The binder covered a surface made mostly of loops on an N-acetylmuramoyl-L-alanine amidase from Veillonellaceae, where aromatic and aliphatic side chains lay among charged residues and exposed backbone groups. All structures and effects on binding reported here came from computational prediction, and none was measured in a laboratory.

The target sequence, possibly a single domain of the enzyme, was: MAIGSLAVLPSLVPTLVRAASNETIVSEPHIVPTNLKFTETLIPRKITNLIIVHHVGGTDRDVSAAEIHQWHLANGWAGIGYHFLIHKNGMIEQGRPLYAIGAHCYGYNQTSVGICSAGDFDISFPTKNQIDSASHLIAYLCQKYGLKPDSRTVLGHRDLNQTECPGQNYYSQLEALRKKTAYFL

The starting design, a 69-residue minibinder, was: VLTFGDDSDLFANAFEDKFLRYERELPVTGERVDALFDIGEKGDPNSPAVRAARAELEAVFREMLRLSR

In silico complex, binder last:
Amino acid sequence: MAIGSLAVLPSLVPTLVRAASNETIVSEPHIVPTNLKFTETLIPRKITNLIIVHHVGGTDRDVSAAEIHQWHLANGWAGIGYHFLIHKNGMIEQGRPLYAIGAHCYGYNQTSVGICSAGDFDISFPTKNQIDSASHLIAYLCQKYGLKPDSRTVLGHRDLNQTECPGQNYYSQLEALRKKTAYFL
Amino acid sequence: VLTFGDDSDLFANAFEDKFLRYERELPVTGERVDALFDIGEKGDPNSPAVRAARAELEAVFREMLRLSR
């Protein structure tokens, strides 16, 4: 019986002391609530095994989650398809609620979390604050979903679809991002 | 209005976002939808096959917009 998980009681135990008390090692980063209104009922995501990084692209401006939300609404989405948006100063805004299936990577939305960083990273570079916030957020999510941050679990959009997203200047840093994420864990 | 242009991933995600909700009310299967996207993304943009695939996807998307109202 595994104890770290209540499902394995009765042995609550053995890992009882360790696993059951294995509290969050990675604190939740500060996530700014956005209260965005979605035009359709969102569908719960049952399994999370991928974290996918994006840029906004097409503009290097520090756009907001609300602006992306309006863009996606205008193009037929229920609202913003990313779960998080990281501003150039590293501030993390809530996008689509984390419980929900996203709309950010065709064919992979049902099992992934989408993290977008503001900018066009074919032209500019992610800021240090964006990388710091991304690594912290990804570490928190890996802990939450039982993932190890590696090339199987933390991917760029271009790894899965035909796109330049998340831009070459961010994509070239992806392995460093995975390693930085691992330091939290 | 809806095209495959340089933002084909954007259309595909908007489509998938709606298809998950309306799939059972549509005469097209998810397998057919995947095949149509594959034709549209890999084929010659000027071929009749790609044009037909795009037209079918756009018609499905318009029906999903109608169902969402």

The binder's first helix ran across target Trp77 and the stretch from Ala103 to Asn109, while its second helix met target Tyr106. Each candidate was made from, and compared with, the best design so far, termed the incumbent. Mutated positions always refer to the binder.

## Candidate 1: positions 13 and 17

The prediction for asparagine 13 to aspartate with aspartate 17 to serine was that binding went down. Asn13 had hydrogen-bonded to the target backbone from His104 to Tyr106, but aspartate, lacking the amide donor, kept only the Tyr106 bond in that stretch. Ser17 reduced a salt bridge with target Arg96 to a hydrogen bond, and both positions lost contact with target Trp77. Either mutation could have been responsible, and the starting design remained the incumbent.

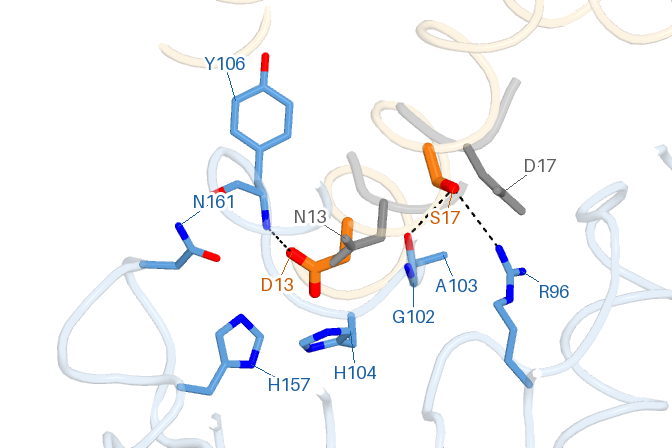
Asparagine 13 to aspartate and aspartate 17 to serine, with old side chains gray, new ones orange, and target residues, including Arg96, His104 and Tyr106, blue. Only one of the repeated predictions is pictured each time, with dashes for its possible hydrogen bonds; a bond that most other predictions lack is treated as absent in the text.

## Candidate 2: positions 10 and 21

Set against the incumbent, leucine 10 to glutamate with arginine 21 to phenylalanine was predicted to bind better. Arg21 had formed a salt bridge with target Glu40 but lay near the like charge of target Arg96. Phe21 instead nestled against target Glu40, Leu42, Ile43 and Ala78, while Glu10 touched target Trp77 as leucine had. Covering a nonpolar patch and relieving repulsion plausibly explained the gain, although neither mutation was tested alone. Both were carried forward.

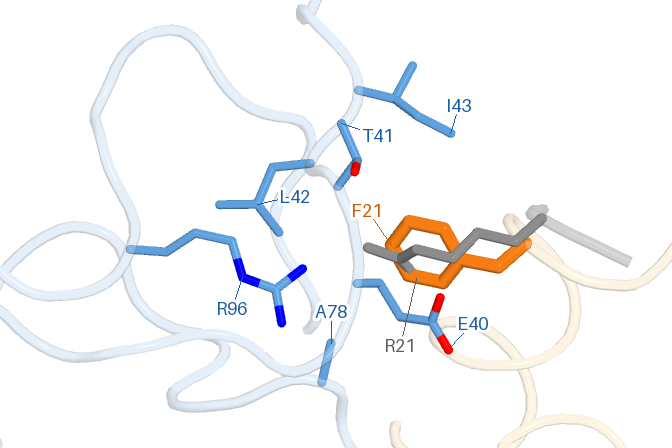
Arginine 21 to phenylalanine, beside target Glu40, Leu42, Ile43, Ala78 and Arg96.

## Candidate 3: positions 23 and 60

With glutamate 23 to glutamine and valine 60 to leucine, the binder was expected to bind more strongly. Neither position made steady contact with the target before or after, although binder Asp9 newly touched target Thr163. Any benefit was presumably indirect, perhaps through the binder's own packing or charge. This candidate became the incumbent.

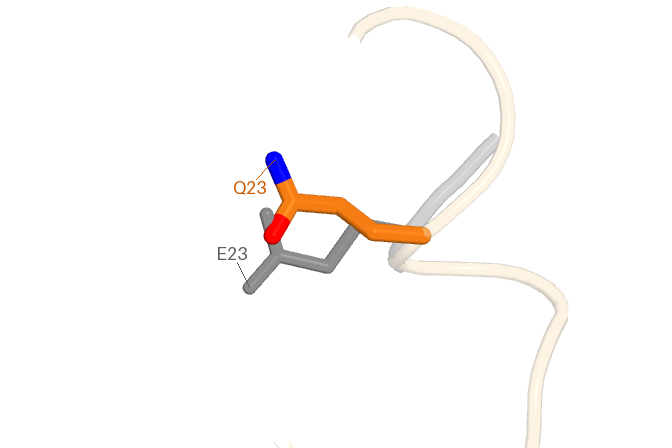
Glutamate 23 to glutamine, with no target residue near enough to draw.

## Candidate 4: positions 18 and 34

For lysine 18 to glutamine with aspartate 34 to leucine, predicted binding fell sharply, and the binder could not be placed reliably. Lys18 had rested against target Gly76 and bonded to its backbone, while Asp34 had hydrogen-bonded to target Tyr106, which a leucine side chain cannot do. Either loss might have mattered, and the pair was discarded.

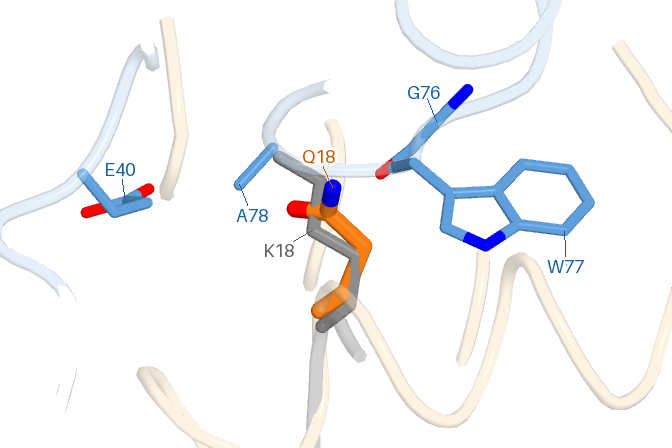
Lysine 18 to glutamine, laid onto the earlier design's pose near target Glu40, Gly76 and Trp77.

## Candidate 5: positions 16 and 20

The variant carrying glutamate 16 to aspartate and leucine 20 to methionine was judged about equivalent in predicted binding. The shorter Asp16 lost a hydrogen bond to the backbone of target Gly107 but still reached target Tyr106 and Asn109. Met20 lay against target Ile43 and Ile101, as leucine had. The Gly107 bond thus appeared dispensable, and the incumbent stood.

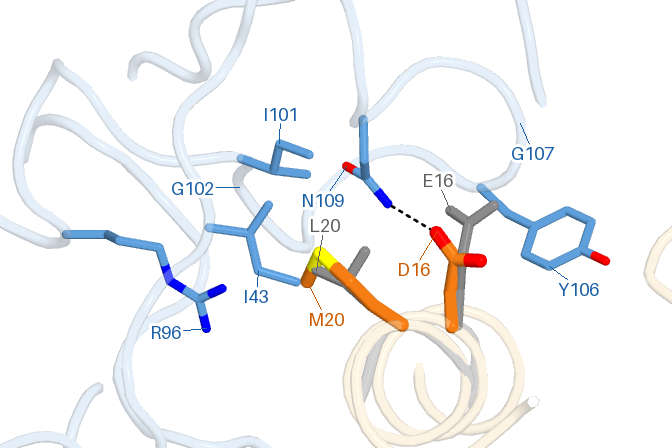
Glutamate 16 to aspartate and leucine 20 to methionine, near target Ile43, Ile101, Tyr106, Gly107 and Asn109.

## Candidate 6: position 8

Changing serine 8 to proline was expected to strengthen binding. Neither residue touched the target steadily, so contacts offered no explanation. Proline restricts the backbone and often suits the beginning of a helix, so it may have steadied the binder's first helix. The mutation was carried forward.

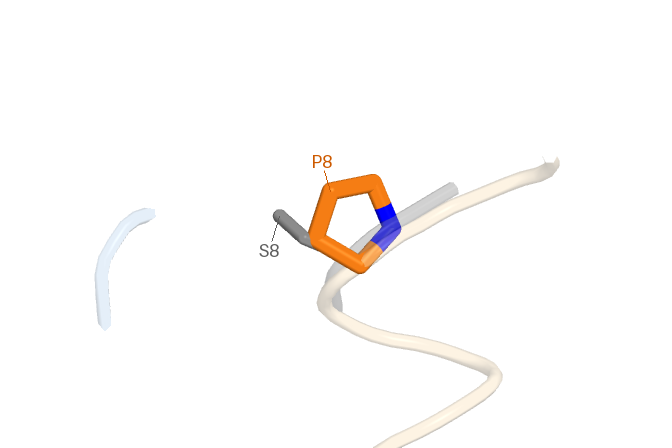
Serine 8 to proline, with no target residue within drawing range.

## Candidate 7: positions 10 and 21

The forecast for glutamate 10 to alanine with phenylalanine 21 to tyrosine was essentially flat. Ala10 only grazed target Trp77, and Tyr21 kept the ring's contacts with target Glu40, Leu42 and Ile43 while losing Ala78. Position 10 therefore seemed undemanding, and an added hydroxyl at 21 tolerable. Neither mutation was kept.

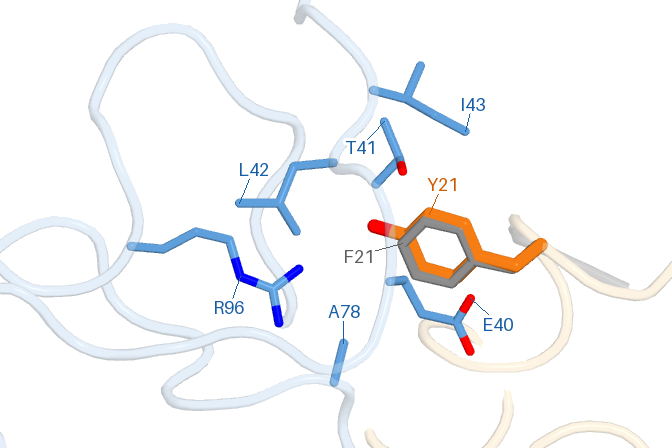
Phenylalanine 21 to tyrosine, among target Glu40, Leu42, Ile43 and Ala78.

## Candidate 8: positions 13 and 21

Compared with the incumbent, asparagine 13 to aspartate with phenylalanine 21 to arginine was computed to bind worse. Asp13 lost the hydrogen bond to the backbone of target His104. Arg21 regained its salt bridge with target Glu40 but left the nonpolar patch and again approached target Arg96, while binder Leu20 slipped off target Ile43 and Ile101. The result agreed with candidates 1 and 2 without separating the mutations, and both were dropped.

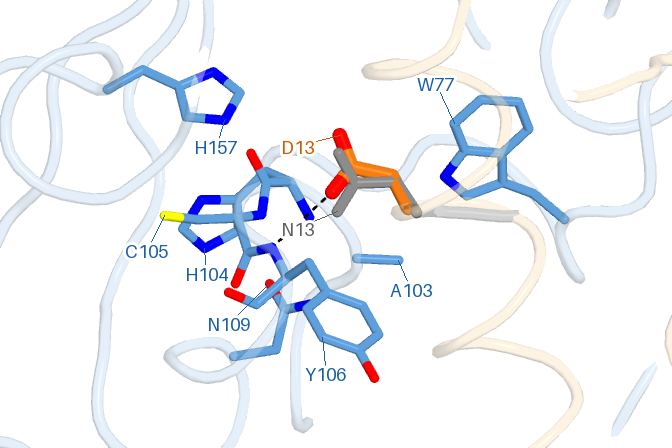
Asparagine 13 to aspartate, near target Trp77, His104, Cys105 and Tyr106.

## Candidate 9: positions 16 and 37

After glutamate 16 to glutamine and phenylalanine 37 to valine, the binder was expected to bind about as strongly. Gln16 preserved glutamate's contacts with target Tyr106, Gly107 and Asn109, suggesting that hydrogen bonding mattered more there than charge. Val37, smaller but still nonpolar, continued to lean on target Tyr106. The incumbent was retained.

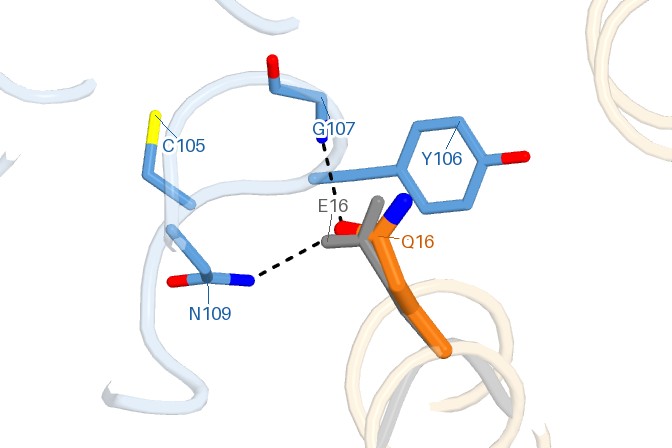
Glutamate 16 to glutamine, beside target Tyr106, Gly107 and Asn109.

## Candidate 10: position 12

For alanine 12 to valine, predicted binding dropped steeply. Both residues lay against target Tyr106, but binder Asp9 now lost its hydrogen bond to target His157. The branched side chain, bulkier and less suited to a helix, may have disturbed a close fit. Alanine stayed.

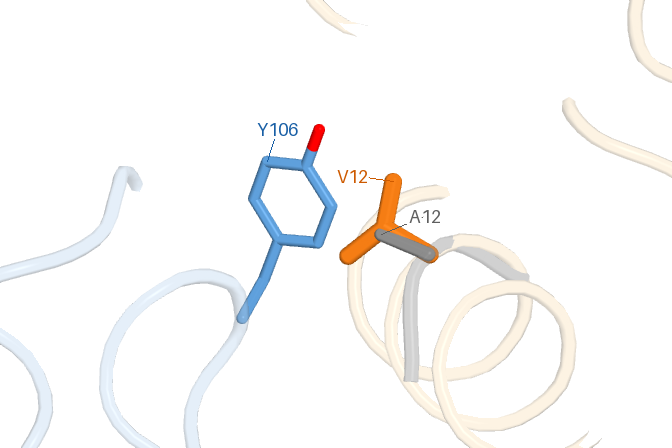
Alanine 12 to valine, next to target Tyr106.

## Candidate 11: position 37

The phenylalanine 37 to glutamate variant was judged far worse in modelled binding, and no dependable complex emerged. Phe37 had rested on target Tyr106. Since valine had been tolerated, the likely problem was a charge at a nonpolar contact, more than the missing ring. The mutation was rejected.

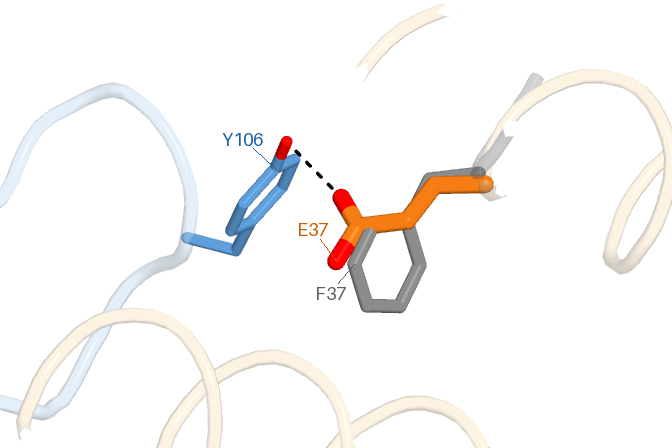
Phenylalanine 37 to glutamate, next to target Tyr106.

## Candidate 12: position 9

With aspartate 9 to histidine, the binder was expected to bind less strongly. His9 kept a hydrogen bond to target His157 and also pressed against it, so no lost contact explained the decline. A small acidic partner may simply have suited that histidine better, and Asp9 was retained.

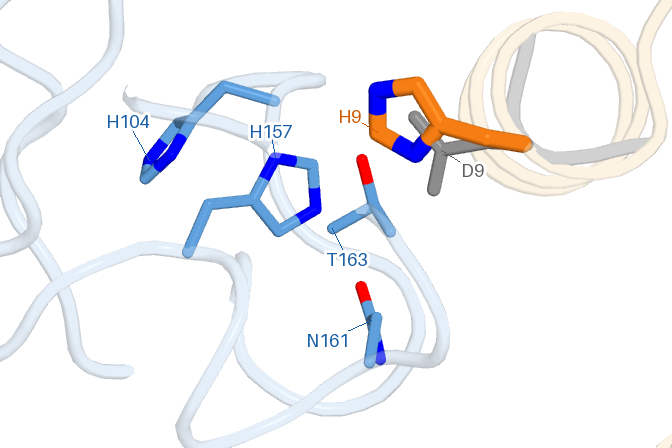
Aspartate 9 to histidine, near target His104, His157, Asn161 and Thr163.

## Candidate 13: positions 41 and 68

The prediction for glutamate 41 to glutamine with serine 68 to tyrosine was a large fall in binding. Position 41 only brushed target Gln162 in either form. Ser68 had skimmed target Glu40, whereas Tyr68 settled against target Thr39, and binder Asn13 gained a hydrogen bond to target Asn109. These added contacts did not account for the loss, and the incumbent stood.

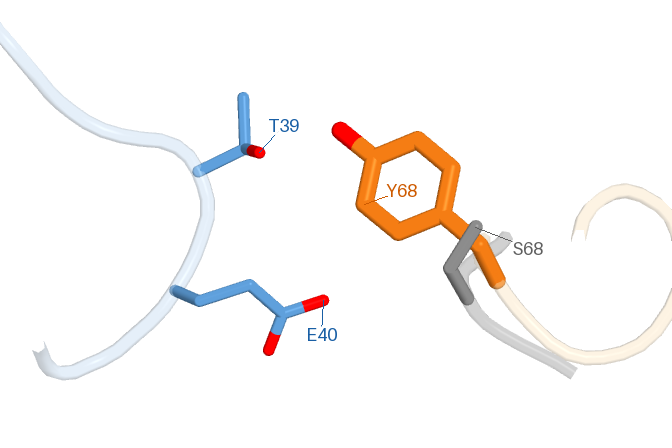
Serine 68 to tyrosine, near target Thr39 and Glu40.

## Candidate 14: positions 21 and 41

Phenylalanine 21 to tyrosine with glutamate 41 to methionine was judged roughly equal to the incumbent in predicted binding. Tyr21 again covered target Glu40, Leu42 and Ile43 but not Ala78, and Met41 remained marginal to target Gln162. The charge at 41 thus seemed unnecessary, which cast suspicion on Tyr68 in the preceding candidate. Neither mutation was adopted.

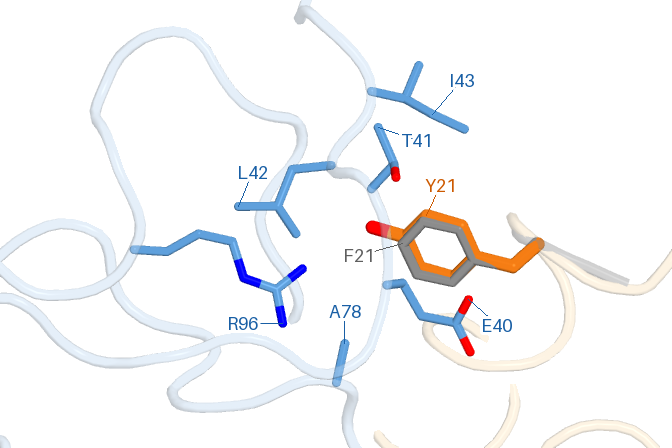
Phenylalanine 21 to tyrosine, beside target Glu40, Leu42, Ile43 and Ala78.

## Candidate 15: position 68

Changing serine 68 to asparagine was expected to weaken binding. Asn68 made only glancing contact with target Thr39 and Glu40, much as serine had with Glu40. The contacts explained little, but together with candidate 13 the result suggested that larger residues fitted poorly here. Serine was kept.

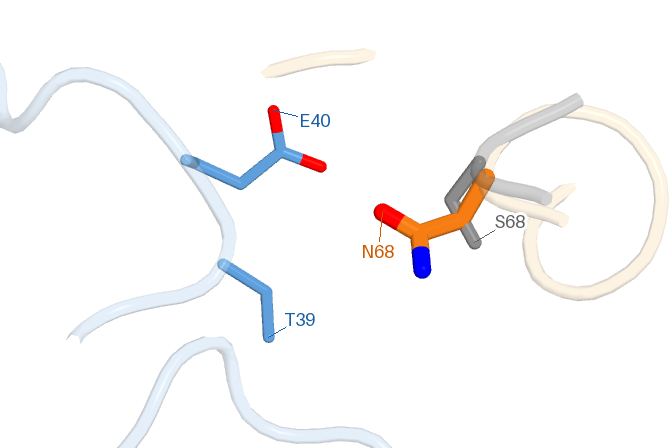
Serine 68 to asparagine, near target Thr39 and Glu40.

## Candidate 16: positions 14 and 42

For alanine 14 to arginine with lysine 42 to tyrosine, predicted binding was far lower, and the binder's placement became uncertain. Ala14 had sat directly against target Trp77, whereas Lys42 had scarcely reached target Gln162. Crowding by the long, charged arginine was the likelier cause, though it was not isolated. Both mutations were discarded.

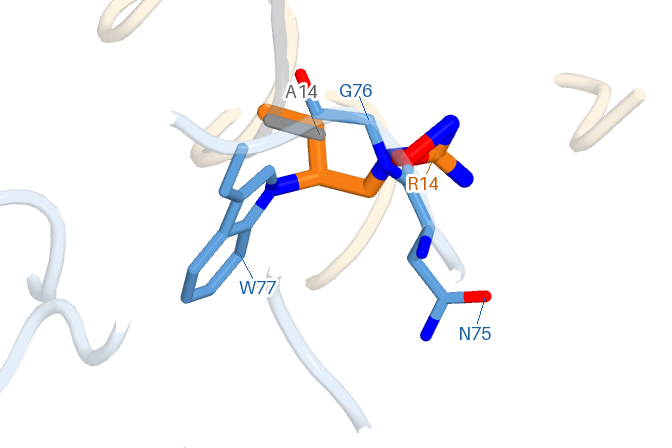
Alanine 14 to arginine, beside target Asn75, Gly76 and Trp77.

## Candidate 17: positions 16 and 37

The variant with glutamate 16 to methionine and phenylalanine 37 to asparagine was computed to bind far worse and yielded no trustworthy arrangement. Methionine could not readily replace the hydrogen bonds from Glu16 to target Gly107 and Asn109, and asparagine put a polar group where Phe37 had met target Tyr106. The latter echoed candidate 11, but either mutation could have contributed. The incumbent was unchanged.

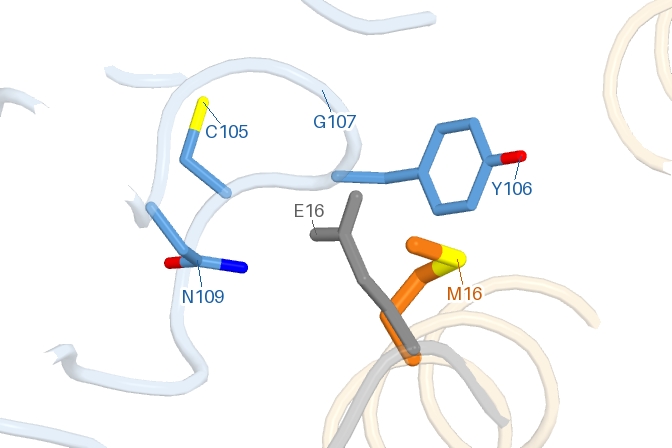
Glutamate 16 to methionine, laid onto the earlier design's pose near target Tyr106, Gly107 and Asn109.

Candidate 6 was thus the best design overall, with a confidently modelled interface and far better predicted binding than the start. It carried serine 8 to proline, leucine 10 to glutamate, arginine 21 to phenylalanine, glutamate 23 to glutamine and valine 60 to leucine.

Its sequence was: VLTFGDDPDEFANAFEDKFLFYQRELPVTGERVDALFDIGEKGDPNSPAVRAARAELEALFREMLRLSR

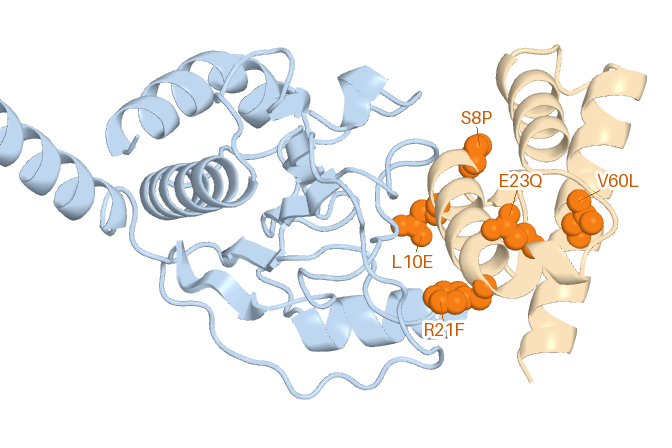
The whole final complex, with the target pale blue, the binder pale orange, and side chains that differ from the start shown as orange spheres.

Taken together, the predictions favored a first helix anchored by binder Asn13 against the target backbone from His104 to Tyr106, Asp17 against target Arg96, and Asp9 against target His157. Small alanines at binder positions 12 and 14 suited the close approach to target Tyr106 and Trp77. They also favored an aromatic ring at 21 over target Leu42 and Ile43, a nonpolar residue at 20 against target Ile43 and Ile101, a hydrogen-bonding residue at 16 for target Asn109, and a nonpolar one at 37 against target Tyr106. Binder Lys18, near target Glu40 and Gly76, and Asp34, bonded to target Tyr106, were best left in place, though they were only tested together. Away from the interface, the predictions favored Pro8 and the combination of Gln23 and Leu60. They argued against extra bulk at binder positions 12 and 68, histidine at 9 and charge at 37 and, on the weaker evidence of paired mutations, against aspartate at 13 and arginine at 14 or 21.